# A helical minibinder at the surface of a metallophosphoesterase

The target is a metallophosphoesterase from the bacterial family Promicromonosporaceae.

Target sequence: MSDKYAFIGDVHGNLQAVESLVAWLAEFDLASTVLLGDYLNKGPNGAGVIDYLIQNESEAGLVPLIGNHESIFLDCMASGDIRPLLRMSGAPTVRSYVGKAVGPDVYAELRTAVPQAHIRFLSRLSTEFSTGTVRAAHVSATRDSRYQISGHVSVGLIPRIGDRAAHIDTGCGAADGRLTAFLWPSRRYLQVDHVGVRLDPAEAVPRGGSAEVAGS

Starting minibinder, 91 residues: SEDEVSAAKREMAAALIIAASLDKELANKIDKAWTELGKLSSEGMVQAGDVFVRFLDKNEGVEDEEKLEAIERKFFRKFLPYLERKVAEAQ

A model of the two together, with the target as the first chain:
């Protein structure tokens, strides 16, 4: 049987990566493509990733979930305390909205620059996607009979795919990281690098490291 | 590269905001050393930004605010002489 769902790990501001991976997934005739959260921070274009998700959600069948980076972003926008966002490597996100050198009042400039549509979009994101056989969320559940699919904690360059769970954060927020799509029910995966270059399975071997626990 | 320097400048702006919330005098000294480094060495700026980013990554999971602030004060007290050494090396 053909795959029905894809699940995409932490994007962290890498617009070209998510654009490329979603375009690749269009070749699979999927019912839905679920994104596991952490669209913001670390990488250069968090604002662009949110715009992309808003613009393509319906046509590409995207189901974006909330991650801890989005929760912290919303908390900062509500409280006016920018420090938790900056502590989460949020400076690139601020830059992606403000577009220029940021003055001494970072929150005031960020508040002015963030479209209300972005706040509304992030505020409505669900914490999980569930079917009868799988559960996907930013963080995995510990006592659930369904197959668990999660991100949040980087597992290196190769997703960790086991009998009961897949962990698909492959470090896209780092300069040499990858963005992973996990396919269900085949349990295959696709990867692009942080600028969206498609990787084949032979190129998925971890840099300088062991492939001891590599999934696939 | 100009992209790497721009990234370093963004991260150092964040560093100065955090440092100022903890110790304004120390943050001012860091700002002066950072400004001087920027006149002398693009490579030094990129390296300093990377040091701060690695510090953030290492401590992302720390939830106790008092513990995190103590870790940050210790970092910035060491970061100032690090920047001053980079300035001296670039002269």
């Amino acid at each position: 049987m053909s795959d029905k769902y894809a699940f995409i790990g932490d994007v962290h501001g890498n617009l070209q990566a998510v654009e490329s991976l979603v375009a690749w997934l269009a070749e699979f005739d999927l019912a839905s493509t679920v994104l596991l959260g952490d669209y913001l921070n670390k990488g250069p274009n968090g604002a662009g990733v949110i715009d992309y998700l808003i613009q393509n959600e319906s046509e590409a069948g995207l189901v974006p979930l909330i991650g801890n980076h989005e929760s912290i972003f919303l908390d900062c926008m509500a409280s006016g305390d920018i420090r938790p966002l900056l502590r989460m490597s949020g400076a690139p996100t601020v830059r992606s909205y403000v577009g220029k050198a940021v003055g001494p009042d970072v929150y005031a400039e960020l508040r002015t620059a963030v479209p209300q549509a972005h706040i509304r979009f992030l505020s409505r994101l669900s914490t999980e996607f569930s079917t009868g056989t799988v559960r996907a969320a930013h963080v995995s559940a510990t006592r659930d009979s369904r197959y668990q699919i999660s991100g949040h904690v980087s597992v290196g360059l190769i997703p960790r795919i086991g009998d009961r769970a897949a962990h698909i954060d492959t470090g896209c927020g780092a300069a040499d990281g990858r963005l992973t799509a996990f396919l269900w029910p085949s349990r295959r995966y696709l990867q692009v690098d942080h600028v969206g270059v498609r990787l084949d399975p032979a190129e998925a071997v971890p840099r300088g490291g062991s492939a001891e626990v590599a999934g696939s | 590269s100009e992209d790497e320097v721009s990234a370093a400048k963004r991260e150092m702006a964040a560093a100065l905001i955090i440092a100022a919330s903890l110790d304004k005098e120390l943050a001012n000294k860091i700002d002066k050393a950072w400004t001087e480094l920027g006149k002398l060495s693009s490579e030094g700026m990129v390296q300093a930004g990377d040091v701060f980013v690695r510090f953030l990554d290492k401590n992302e999971g720390v939830e106790d605010e008092e513990k995190l602030e103590a870790i940050e004060r210790k970092f910035f007290r060491k970061f100032l002489p690090y920047l001053e050494r980079k300035v001296a090396e670039a002269q």

The site combines positive charge with nonpolar surface. Target helices present Arg83, Arg87 and Arg95 alongside His69, Leu86, Ala91 and Val106, while loops supply Lys42, Ser89 and the stretch from Gly99 to Val102.

Initially, the binder's first helix lays Ala14, Ile17 and Ile18 against target Leu86, and Arg10 against target Arg95. Binder Leu56 and Leu68 meet target Arg87, while binder Glu60, Glu69 and Glu72 form salt bridges with target Lys42, Arg83 and Arg87, respectively.

All structures and binding changes here are computed rather than measured. Each candidate is made from, and compared with, the best design so far, called the baseline.

## 1. E60D and L68A

Per the model, binding after E60D and L68A falls far below the baseline. Glu60, in a binder loop, pairs with target Lys42, hydrogen-bonds to His69 and rests against Met88, while Leu68 in helix 4 contacts target Arg87. With both shortened, the binder cannot be reliably placed. Lost reach is a plausible cause, though either mutation could be responsible.

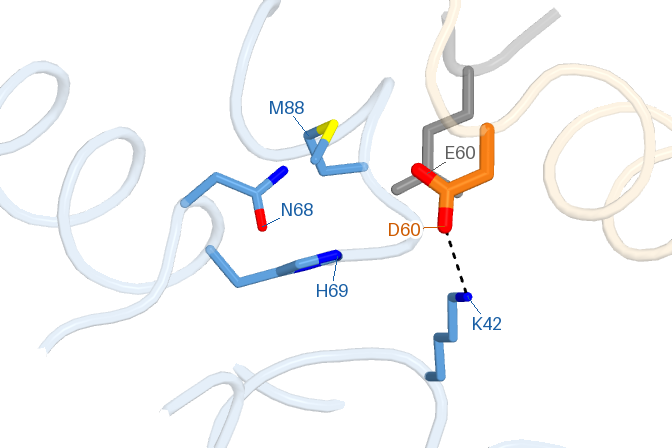
E60D beside target Lys42, Asn68, His69 and Met88, with the old side chain gray, the new one orange and target residues blue. The close-ups each come from a single predicted structure, whose polar contacts are dashed; the discussion ignores those that don't recur across predictions.

## 2. L68D and E69W

Here L68D with E69W sharply lowers predicted binding. In helix 4, the leucine against target Arg87 becomes a short acid, and the glutamate paired with target Arg83 becomes a bulky, neutral aromatic. No dependable bound arrangement emerges. An added charge near the arginines apparently cannot make up for the other changes.

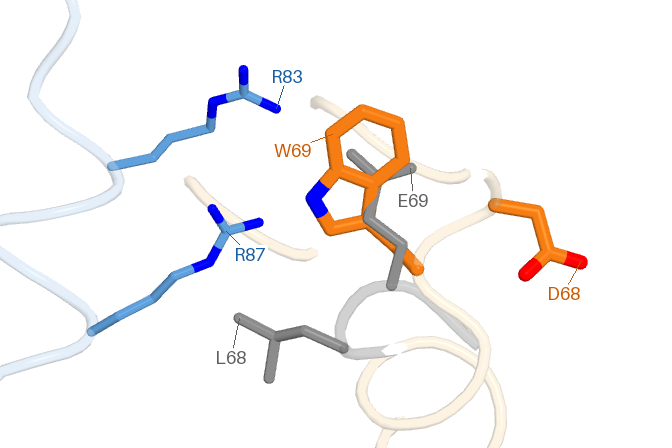
E69W and L68D laid onto the baseline pose, with target Arg83 and Arg87.

## 3. I17T

The I17T mutant is expected to bind less avidly than the baseline. Ile17 in helix 1 lies against target Leu86 and Val106, and threonine keeps both partners. The difference probably lies in the quality of contact: threonine is smaller and brings a hydroxyl to side chains that cannot hydrogen-bond with it.

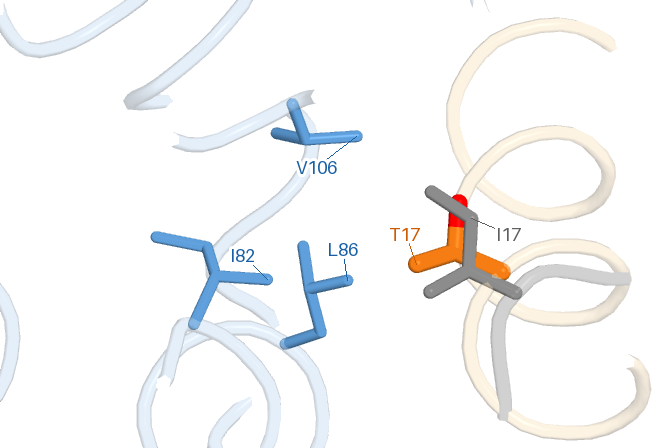
I17T with target Ile82, Leu86 and Val106.

## 4. E11N and D57S

Together, E11N and D57S greatly destabilize the modelled complex. Glu11 in helix 1 only grazes target Ala91 and Pro92, as Asp57 in helix 3 does target Lys42 and Ser89, yet the candidate has no trustworthy placement. Such light contacts do not explain the loss, although removing negative charge opposite a basic site may contribute.

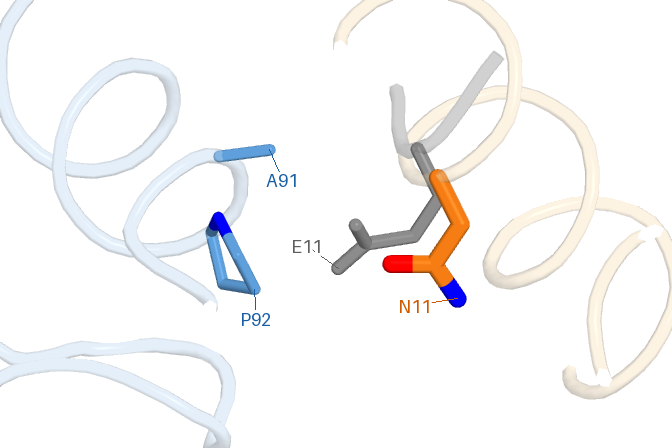
E11N with target Ala91 and Pro92.

## 5. I17T and D57E

For I17T with D57E, the computed result is a loss of binding relative to the baseline. Binder Thr17 retains target Leu86 but loses Val106. Binder Glu57, though longer than aspartate, trades a faint touch on target Lys42 and Ser89 for no lasting contact. The loss agrees with that of I17T alone.

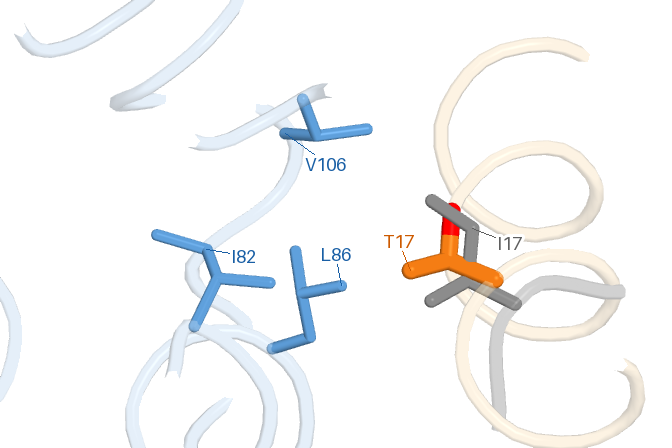
The I17T mutation beside target Ile82, Leu86 and Val106.

## 6. E11P and E72D

The predicted verdict on E11P with E72D is much worse binding. In the baseline, binder Glu11 skims target Ala91 and Pro92, and Glu72 in helix 4 pairs with target Arg87. The candidate's position on the target is uncertain. Proline may distort helix 1, and aspartate may fall short of the arginine, but the effects are not separated.

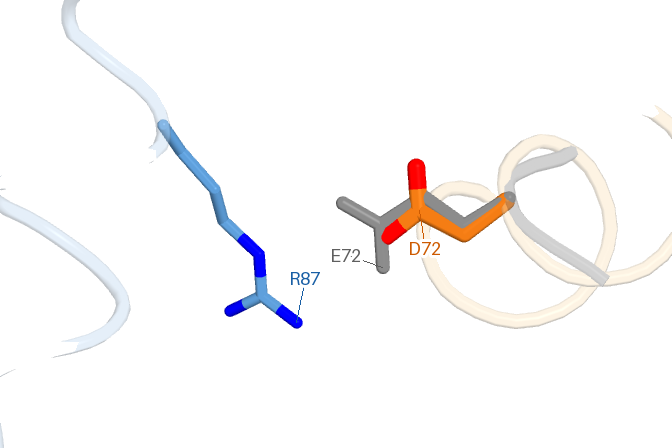
E72D laid onto the baseline pose, with target Arg87.

## 7. S21G and E65N

Modelled binding after S21G and E65N moves sharply upward. Ser21 in helix 1 and Glu65 in helix 4 each brush target Arg83. Gly21 still does, while Asn65 has no persistent partner.

The larger changes are remote. Target Arg95 gains a salt bridge and a backbone hydrogen bond with binder Asp3, plus a hydrogen bond with binder Ser6, and the like charge of binder Arg10 is no longer close to it. The binder may settle differently, though neither mutation can be credited alone. Both enter the new baseline.

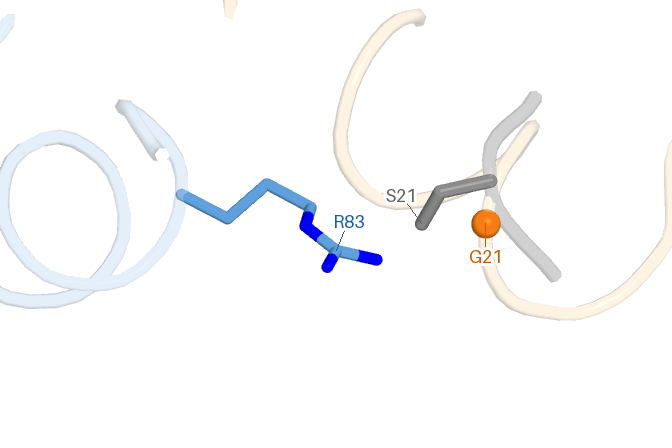
S21G with target Arg83.

## 8. A7S

Here A7S greatly lowers predicted binding. Ala7 in helix 1 is in marginal contact with target Arg95, whereas serine holds no regular contact. Binder Asp3 loses its bonds to Arg95, binder Ser6 leaves target Lys100, and the charge of binder Arg10 again approaches Arg95. The cost seems to come from disturbing this neighboring network.

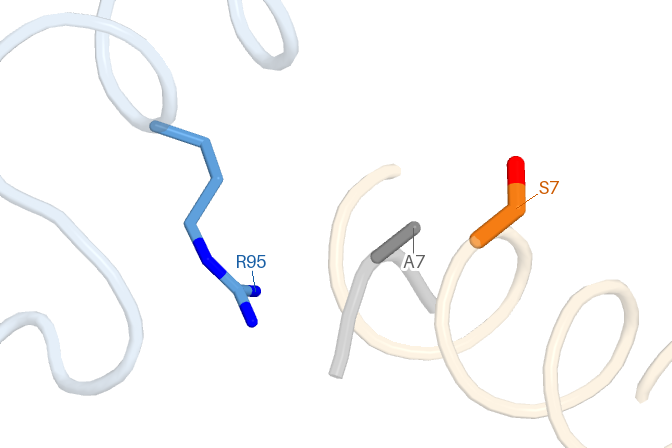
A7S with target Arg95.

## 9. A13L

The A13L mutant is predicted to bind far less avidly than the baseline. In helix 1, leucine presses against target Val102, which alanine scarcely reaches. However, binder Asp3 and Ser6 lose hydrogen bonds to target Arg95, Ser6 parts from target Lys100, and binder Arg10 brings its charge back near Arg95. The extra bulk may shift the helix, sacrificing polar contacts for a nonpolar one.

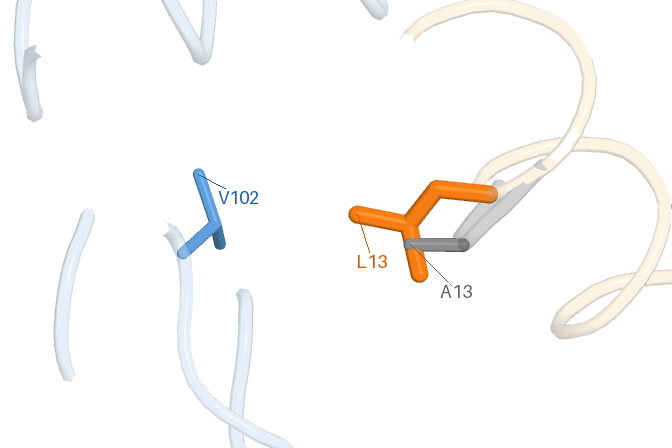
A13L with target Val102.

## 10. I18P and E60F

Combining I18P and E60F strongly destabilizes the computed complex. Binder Ile18 ordinarily sits against target Leu86 and Arg87, and binder Glu60 bonds with target Lys42 and His69. No credible docking remains. Proline probably strains helix 1, and phenylalanine offers neither the charge nor the hydrogen bonding of glutamate.

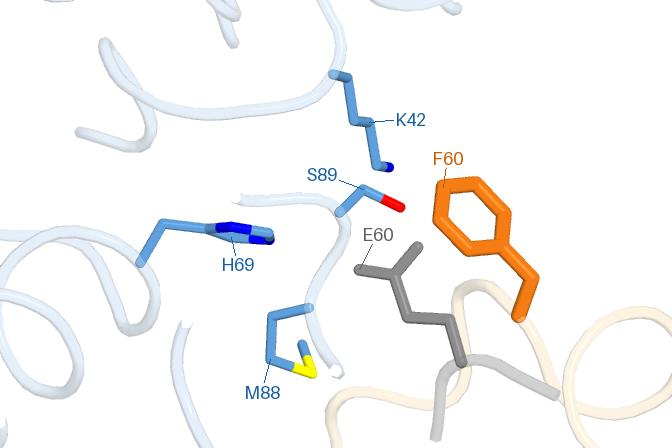
E60F with target Lys42, His69, Met88 and Ser89.

## 11. E11K and L56D

For E11K with L56D, the result is a large predicted loss of binding. In the baseline, binder Glu11 rests on target Ala91, and Leu56 in helix 3 on target Arg87. The candidate cannot be positioned with confidence. Lysine may be repelled by the basic site, while aspartate removes nonpolar surface and may be costly to bury.

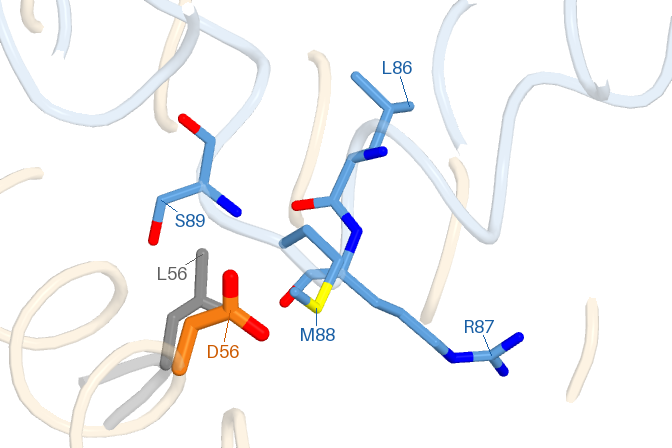
L56D laid onto the baseline pose, with target Leu86, Arg87, Met88 and Ser89.

## 12. E60L and E72Q

The verdict on E60L with E72Q is greatly worsened binding in the model. Binder Glu60 and Glu72 form salt bridges to target Lys42 and Arg87, which neither neutral replacement can reproduce, and the bound geometry becomes uncertain. Lost charge is a likely cause, though each position's share is unknown.

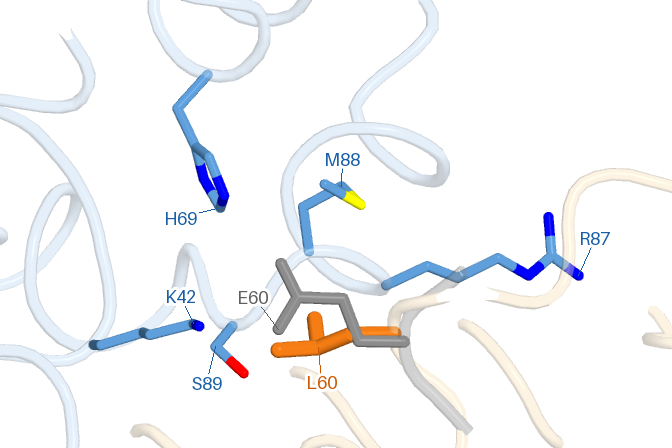
E60L laid onto the baseline pose, with target Lys42, His69, Arg87, Met88 and Ser89.

## 13. R10H

Per the model, binding after R10H moves upward. Arg10 in helix 1 contacts target Ala91, Val94, Arg95 and Val102, hydrogen-bonds to the backbone of Gly99 and Ala101, and pairs with Glu109. Histidine keeps Arg95 and Val102 and bonds to the backbone of Gly99 and Lys100. Binder Ser6 also gains a hydrogen bond to the Lys100 backbone, while binder Asp3 loses its backbone bond with Arg95.

A mostly neutral ring may suit the surroundings of target Arg95 and Lys100 well enough to outweigh the lost salt bridge. R10H joins the baseline.

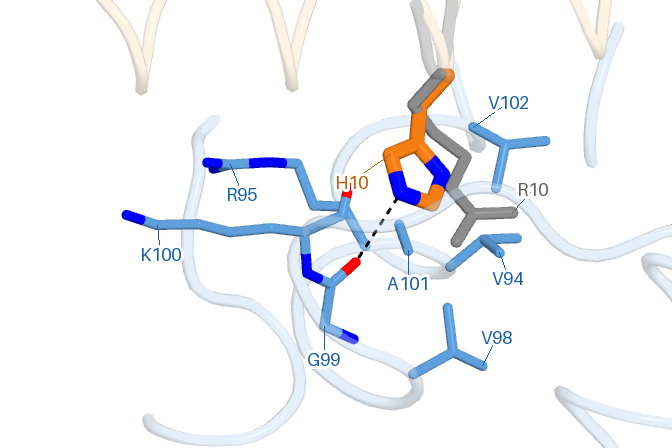
R10H with target Val94, Arg95 and Val98 through Val102.

## 14. A7L and H10Y

Here A7L with H10Y keeps predicted binding roughly steady. Binder Leu7 lies against target Pro92 and Arg95, where alanine only grazes the arginine. Binder Tyr10 adds target Val94, Val98 and Ala101 to histidine's contacts, and hydrogen-bonds to the backbone of Gly99 and Ala101. The broader contact brings no evident gain, and the baseline stands.

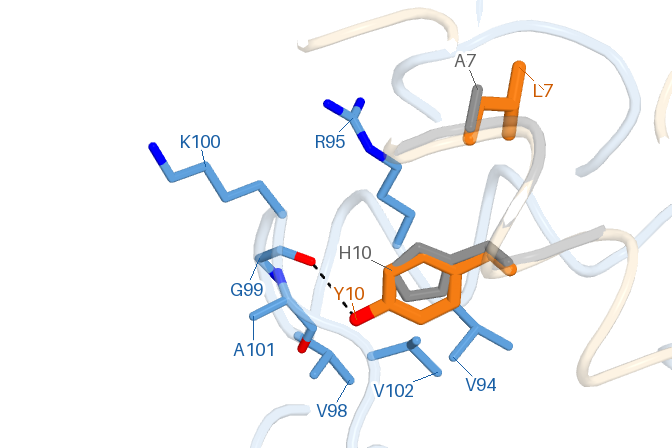
H10Y and A7L with target Val94, Arg95 and Val98 through Val102.

## 15. E72S

The E72S mutant is expected to bind far less avidly than the baseline. Binder Glu72 both lies along target Arg87 and pairs with its charge. With short, neutral serine, no reliable complex is found. This single mutation isolates the position and suggests that the glutamate anchors helix 4.

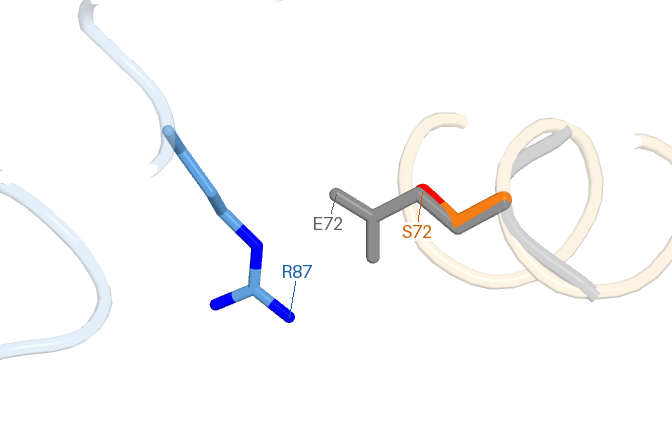
E72S laid onto the baseline pose, with target Arg87.

## 16. H10Y and E11Q

For H10Y with E11Q, computed binding is near parity with the baseline. Binder Tyr10 again extends to target Val94, Val98 and Ala101. Binder Gln11 only skims target Ala91 and Pro92, where glutamate sits against Ala91, and binder Leu56 loses target Ser89. The mutations may each be neutral or may offset one another. Neither is carried forward.

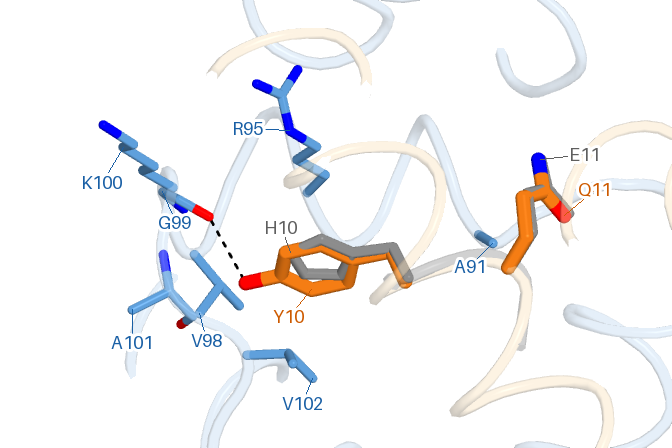
H10Y and E11Q with target Ala91, Arg95 and Val98 through Val102.

## What the target asks of a binder

The best design carries R10H, S21G and E65N. It is predicted to bind far better than the start, with a confidently modelled interface.

Final sequence: SEDEVSAAKHEMAAALIIAAGLDKELANKIDKAWTELGKLSSEGMVQAGDVFVRFLDKNEGVEDNEKLEAIERKFFRKFLPYLERKVAEAQ

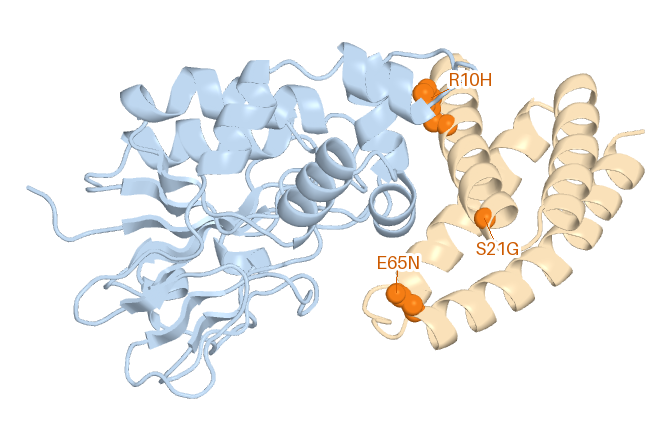
The final complex, with the target pale blue, the binder pale orange and the R10H, S21G and E65N side chains as orange spheres.

The predictions favor acidic side chains opposite the target's positive charges: binder Glu72 at Arg87, Glu60 at Lys42, and Asp3 at Arg95 and Lys100. The evidence is most direct for Glu72, since Glu60 changes only in paired mutations and Asp3 is never mutated.

They also favor a nonpolar center, with binder Ala14, Ile17 and Ile18 over target Leu86, and binder Leu56 against target Arg87 and Ser89. At binder position 10, a largely neutral ring that hydrogen-bonds to the target loop is preferred: histidine outperforms arginine, and tyrosine is comparable to histidine in the pairs tried. Binder Ser6 bonds to the same loop and to target Arg95, and binder Gly21 and Asn65 are favored as a pair.

The predictions argue against threonine at binder position 17, serine at 7 or 72, and leucine at 13. Combinations that put proline in helix 1 or replace an interface leucine with aspartate also fare poorly. Added contact is not enough in itself, and the favored designs preserve the polar network around target Arg95.